# Mutating a minibinder against a Desulfovibrionaceae STAS domain protein

The target is a STAS domain-containing protein from Desulfovibrionaceae.

Target sequence: MGTHDLLQDSAGVTLRLDGDWTIQDASALREVLLDALSRNNELRVDISGVTSTDLSMFELLHAACQSAARDSKKFVRTGKVSEAVSKAAVLSGFVDHVPFRDFWKNEECHVQDDHDRG

Starting binder: QLFITLDSKPEGSFLDAVANKFKSMSIEELKKNLESLKYVKKNFKEYVKFLKENGYEKTKRYKDLKKHIKDFKKLIKKLQ

Structure prediction before any mutation:
């Protein structure tokens, strides 16, 4: 069972995720991401505290990247990633696909023309 | 609703792209990526179970995932 915090400071707003974030938590994560992005044109996401995940977290973060890129919002990852989560991301293949690839490299998500990539 | 994209677009081609990458691999490539294929298949099976338990059996996402799982089983069988 994962937890989250939405932190505001001079650098902006950071969403911090801690613990387990799997398909059981996907509905909650979706709502948290929607809320954070609806209120903020710039959002940093810290997943350094995530201990366990599956494809659901990567899919939702990918969708958040797409939404942010489409709406010209900044959506970036901050902090380190545990070895277990890093391996999961590699095995999942999400790290090879724009816009998630840029998010994973701590870069701003870029607009991708999905129609040409089909 | 659970797998609806954040902007309410239908769940997209991303999981399809991941799955189709394995389907285009040679036997040698599949051997090198067997851990990834098994990991993705395991997650797709868990998702199908979750979607069924929550009443999403009629969705395109559910049907697509089930088809991908069948395809993954065939690919793994080739490697015996």
């Amino acid at each position: 069972m994962g937890t989250h915090d939405l932190l505001q400071d001079s650098a902006g707003v950071t969403l911090r995720l801690d613990g387990d974030w799997t398909i059981q938590d996907a509905s909650a994560l979706r709502e948290v991401l929607l809320d954070a992005l609806s209120r903020n044109n710039e959002l940093r996401v810290d997943i350094s505290g995530v201990t366990s995940t599956d494809l659901s977290m990567f899919e939702l973060l990918h969708a958040a990247c797409q939404s942010a890129a489409r709406d010209s919002k900044k959506f970036v990852r901050t902090g380190k990633v545990s070895e277990a989560v890093s391996k999961a991301a590699v095995l999942s293949g999400f790290v090879d696909h724009v816009p998630f690839r840029d998010f994973w490299k701590n870069e701003e998500c870029h607009v991708q023309d999905d129609h040409d990539r089909g | 609703q659970l797998f609806i994209t954040l902007d309410s677009k239908p769940e997209g081609s991303f999981l399809d792209a991941v799955a189709n990458k394995f389907k285009s691999m040679s036997i040698e490539e599949l051997k090198k990526n067997l851990e990834s294929l098994k990991y993705v298949k395991k997650n797709f099976k868990e998702y199908v179970k979750f979607l069924k338990e929550n009443g999403y059996e009629k969705t395109k996402r559910y049907k697509d995932l089930k088809k991908h799982i069948k395809d993954f089983k065939k690919l793994i069988k080739k490697l015996q």

All structures and mutation effects here are inferred from computer predictions, not measured.

## Step 1: L6S/Y39M

Binder L6, in the N-terminal loop, rests against target R30, L33, L34, A63 and A64. Y39, on helix 2, lies against target L55, A88, L91 and S92.

Together the mutations are predicted to be strongly deleterious, so the starting design remains the template. The variant has no reliable binding pose. Both changes shrink a side chain on a largely nonpolar patch, and either could be responsible.

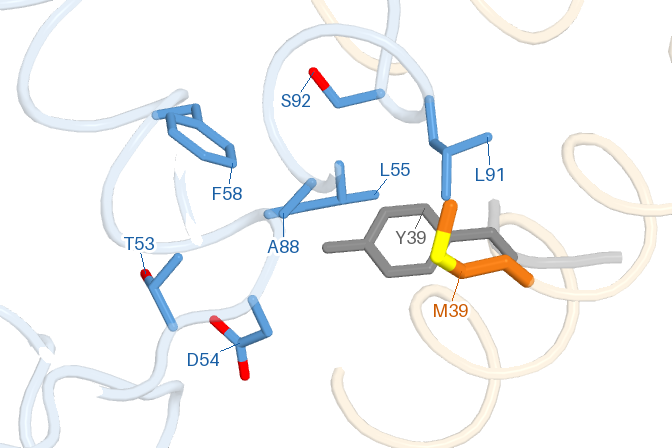
Y39M near target L55, A88, L91 and S92, with the variant overlaid on the earlier pose (old side chain gray, new one orange, target residues blue). Each close-up shows one of several predicted models, with close polar atoms joined by dashes; the text counts only contacts that most of the models share.

## Step 2: L6A/N43L

This step pairs another replacement for L6 with a mutation on helix 2, where N43 touches target L55 and hydrogen bonds to its backbone.

Again the prediction is strongly deleterious, with no convincing pose, and neither mutation is kept. Alanine fills less space than leucine, and leucine cannot make asparagine's side-chain hydrogen bond. Both losses plausibly matter, but their shares are unknown.

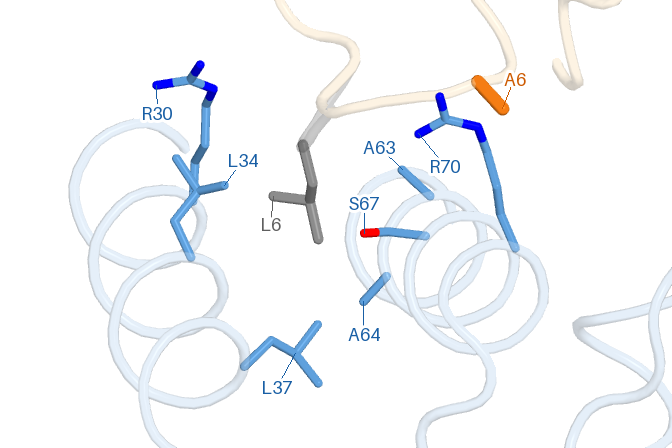
L6A near target R30, L34, A63 and A64, with the variant overlaid on the earlier pose.

## Step 3: Q1S/I4S

Q1 and I4 sit in the binder's N-terminal loop, and each only grazes target R30.

The pair is predicted to be beneficial and becomes the template. Neither serine makes a lasting contact with the target, so the contacts do not explain the gain. Small polar residues may simply let the loop settle more easily.

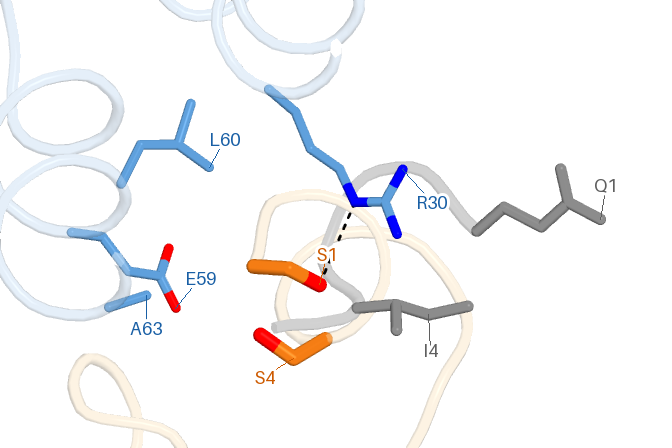
Q1S/I4S, with target R30, E59, L60 and A63.

## Step 4: S36Y

On binder helix 2, S36 sits against target L91 and hydrogen bonds to its backbone.

Tyrosine here is predicted to be strongly deleterious, and the template keeps its serine. No dependable pose emerges. A serine that reaches the target's backbone implies a close approach, which probably leaves no room for a ring.

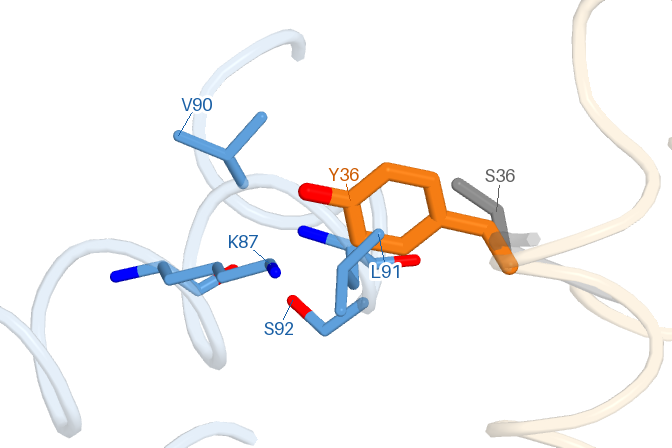
S36Y near target K87, V90, L91 and S92, with the variant overlaid on the earlier pose.

## Step 5: K9Y

K9, in the binder's N-terminal loop, has no consistent contact with the target.

The mutation is predicted to be beneficial and joins the template. Y9 lies against target R30, E59 and L60 and hydrogen bonds to E59. The pose shifts: binder L6 gains a backbone hydrogen bond to target R30 and contact with L33, while binder F3 moves from target R30 to H62. Tyrosine likely suits this mixed surface because it offers both a flat ring and a hydroxyl.

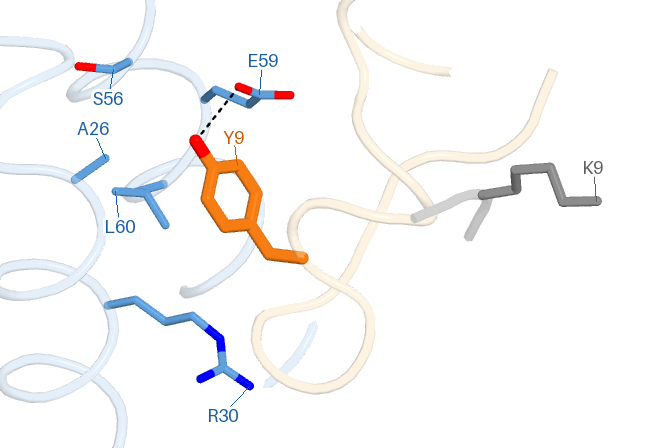
K9Y among target R30, E59 and L60, with the old binder overlaid on the new pose.

## Step 6: S13E/V18I

Binder S13, in the loop before helix 1, hydrogen bonds to target E59. V18, on helix 1, just brushes target S92.

The predicted effect is neutral, and the template is unchanged. E13 loses the hydrogen bond, as expected for an acid facing another acid, and I18 only skims target S92 and F94. Elsewhere, binder L6 gains target S67, Y9 gains target A26, and F3 leaves target H62. The gains and losses may cancel, or all may be minor.

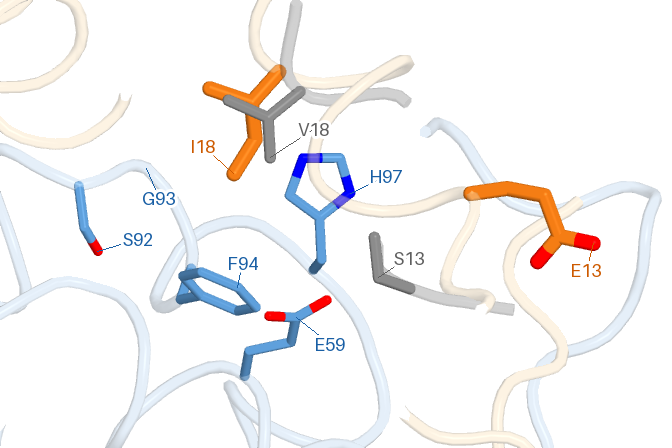
S13E/V18I, with target E59, S92, G93 and F94.

## Step 7: N43K

In the template, binder N43 touches target D54 and L55 and hydrogen bonds to the L55 backbone.

Lysine is predicted to be deleterious and is not kept. K43 still touches target L55, but it loses the hydrogen bond and forms no salt bridge with D54. Binder V40 also loses contact with L55. As step 2 hinted, the short amide seems well matched to this stretch of backbone.

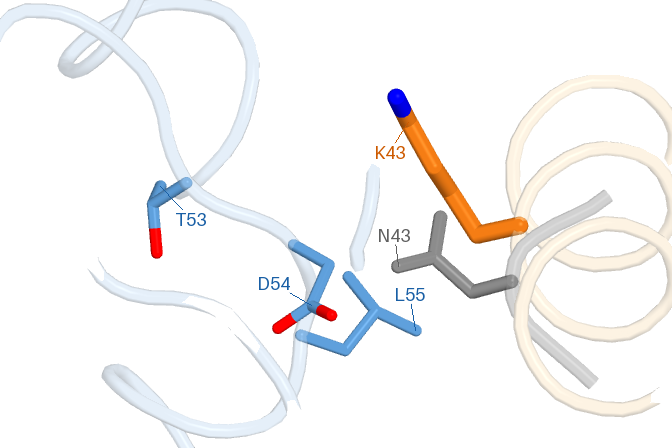
N43K beside target T53, D54 and L55.

## Step 8: D7Y

D7, in the binder's N-terminal loop, makes only glancing contact with target R30, L34 and S67.

The prediction is strongly deleterious, so D7 stays. Y7 hydrogen bonds to target S27 and lies against R30, but the pose shifts. Binder L2 and F3 find new contacts, while L6 loses target L33 and its backbone hydrogen bond to R30. The ring's contacts probably come at the price of unseating L6.

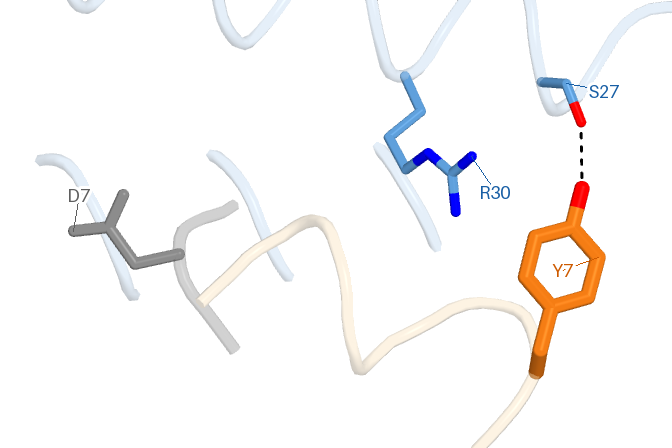
D7Y near target S27 and R30, with the old binder overlaid on the new pose.

## Step 9: Y47Q

Y47, on binder helix 2, touches target I23, D54, L55 and S56. It hydrogen bonds to D54 and to the backbones of L55 and S56.

Glutamine is predicted to be beneficial and is carried forward. Q47 retains only the contact with target I23, so the local contacts do not account for the result. Elsewhere, binder L6 gains target S67 and V18 gains target F94. Removing the ring may let the whole binder sit better.

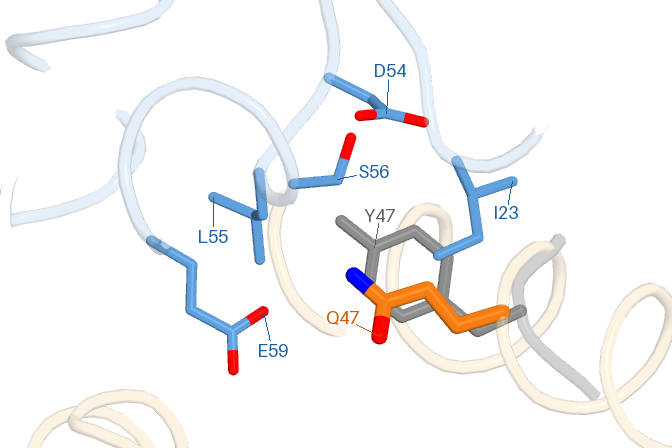
Y47Q, with target I23, D54, L55 and S56.

## Step 10: D7E/V18I

In the current template, binder D7 forms a salt bridge with target R70, and V18 rests on target F94.

This combination is predicted to be beneficial, and both mutations enter the template. E7 keeps the salt bridge and adds contact with target L34, a hydrogen bond to S67 and a backbone hydrogen bond to R30. I18 covers target G93 as well as F94. Each side chain gains a carbon, which plausibly improves its fit, but the credit cannot be divided.

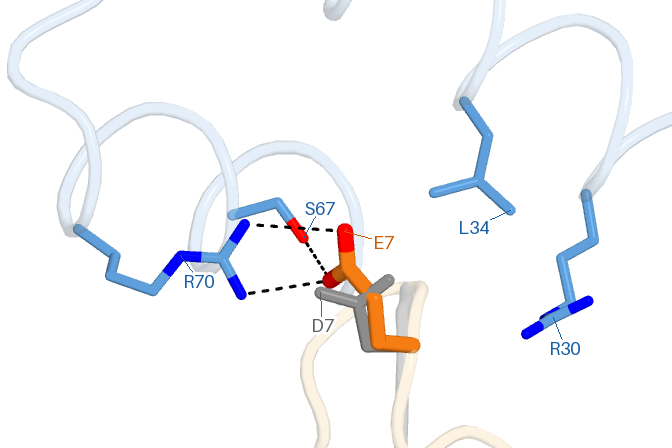
D7E among target R30, L34, S67 and R70.

## Step 11: I18L

Binder I18, on helix 1, lies against target G93 and F94.

Switching to leucine is predicted to be neutral, so isoleucine stays. L18 touches the same residues, although binder N43 loses contact with target D54. This patch appears to accept either shape of aliphatic side chain.

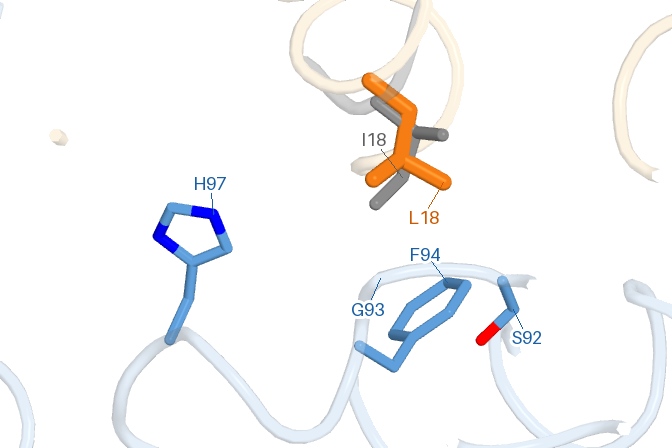
I18L near target S92, G93, F94 and H97.

## Step 12: S36L/F50H

Both positions are on binder helix 2. S36 hydrogen bonds to the backbone of target L91, and F50 rests on target I23 and Q24.

The double mutation is predicted to be strongly deleterious and is dropped. No credible pose remains. Like tyrosine in step 4, leucine probably crowds position 36, and it has no hydroxyl for the hydrogen bond. The more polar histidine may contribute too.

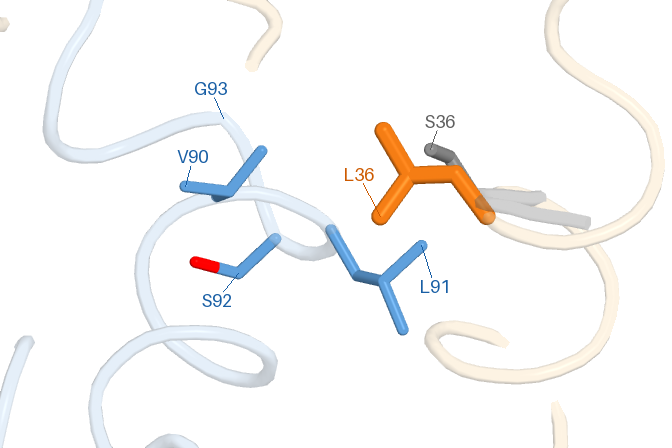
S36L near target V90, L91, S92 and G93, with the variant overlaid on the earlier pose.

## Step 13: L2F/E46K

Neither L2, in the binder's N-terminal loop, nor E46, on helix 2, is in regular contact with the target.

A beneficial effect is predicted, and the pair becomes the template. F2 also stays off the target, whereas K46 touches target I23 and forms a salt bridge with D54. Binder N43 loses its contact with D54. Reversing the charge near an aspartate is a plausible explanation, though neither mutation is tested alone.

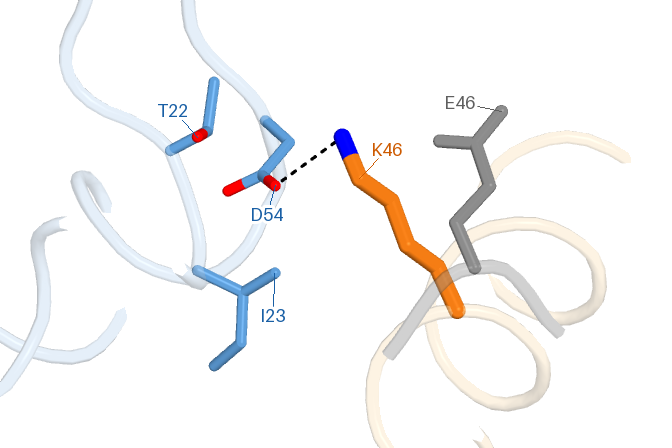
E46K beside target T22, I23 and D54.

## Step 14: E7Q

Binder E7 forms a salt bridge with target R70, hydrogen bonds to S67, touches L34 and makes a backbone hydrogen bond to R30.

The amide is predicted to be strongly deleterious, and the template retains E7. Q7 holds no stable contact, and the pose shifts. Binder T5 loses target Q66, and L6 loses target L33 and its hydrogen bond to R30. Glutamine is nearly the same size as glutamate, so the negative charge likely helps anchor the loop. That also fits the result for uncharged tyrosine in step 8.

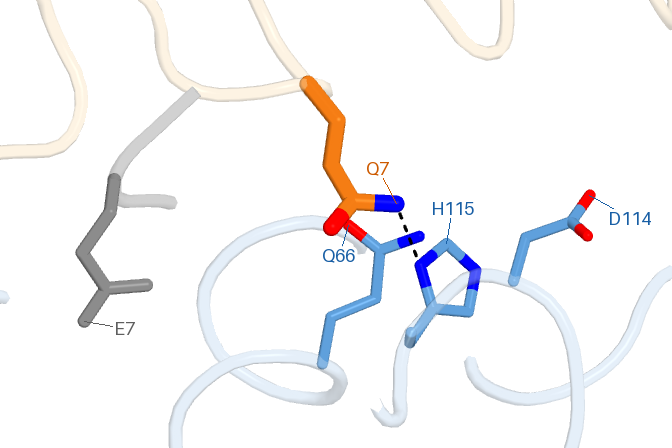
E7Q with target Q66, D114 and H115, with the old binder overlaid on the new pose.

## Step 15: F3H

F3, in the binder's N-terminal loop, now only brushes target Q66.

Histidine is predicted to be neutral and is not adopted. H3 makes the same faint contact, and binder K46 loses target I23. Position 3 seems too peripheral in this pose for the choice of ring to matter.

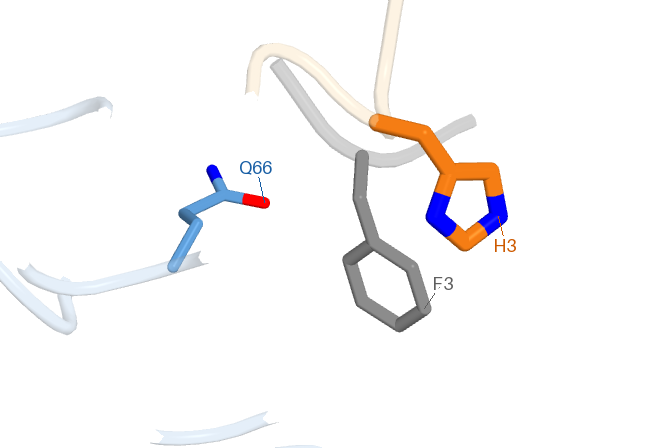
F3H beside target Q66.

## Step 16: T5Y/F50H

T5, in the binder's N-terminal loop, sits against target Q66 and S67. F50, on helix 2, covers target I23 and Q24.

The pair is predicted to be strongly deleterious, leaving the template as it was. Y5 moves to target L60 and A63 and hydrogen bonds to the E59 backbone, while H50 keeps only I23. In the shifted pose, binder Q47 gains a hydrogen bond to target E59, but L6 loses target L33, L34 and its hydrogen bond to R30. Displacement of L6 is a likely cause, though F50H, also present in step 12, could share the blame.

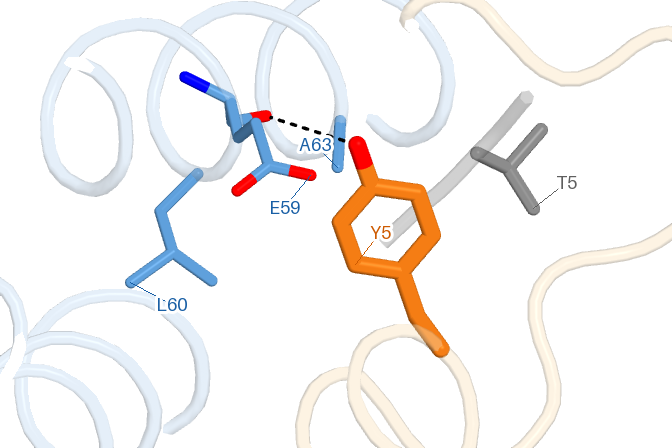
T5Y near target E59, L60 and A63, with the old binder overlaid on the new pose.

## What the target wants

The best design is the template from step 13, which carries Q1S/L2F/I4S/D7E/K9Y/V18I/E46K/Y47Q. Its predicted interface is confident and far better than that of the starting design.

Final binder: SFFSTLESYPEGSFLDAIANKFKSMSIEELKKNLESLKYVKKNFKKQVKFLKENGYEKTKRYKDLKKHIKDFKKLIKKLQ

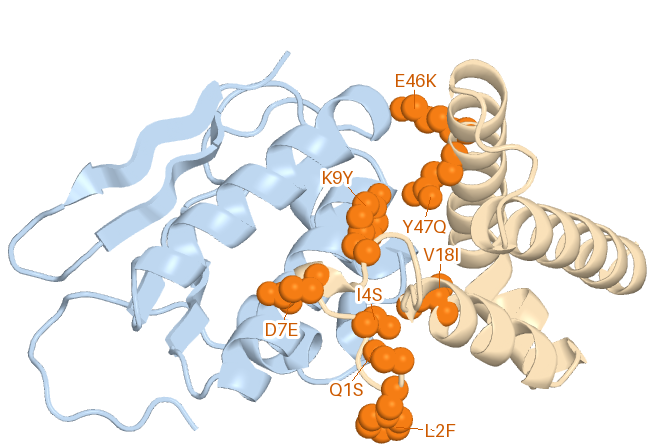
The final complex, with the target pale blue, the binder pale orange and side chains that differ from the start as orange spheres.

In the binder's N-terminal loop, the predictions favor leucine at position 6, nestled among target L33, L34, A63 and A64. They also favor an acid at 7 facing target R70, and tyrosine at 9 across target R30, E59 and L60.

On helix 1, nonpolar F14, L15 and I18 gather around target F94, with leucine doing equally well at 18. Binder K21 and R61 pair with target D96 and E59 in the model, though neither is tested.

On helix 2, the predictions favor a small serine at 36 and asparagine at 43, which hydrogen bond to the backbones of target L91 and L55. The best design also has aromatic Y39 on target L91, lysine at 46 facing target D54, and aromatic F50 on target I23, although these positions are only mutated in pairs. At 47, glutamine is preferred to tyrosine.

The predictions argue against bulk at 36, loss of the charge at 7, replacement of the amide at 43, and new rings that pull L6 out of place, even when they make contacts of their own.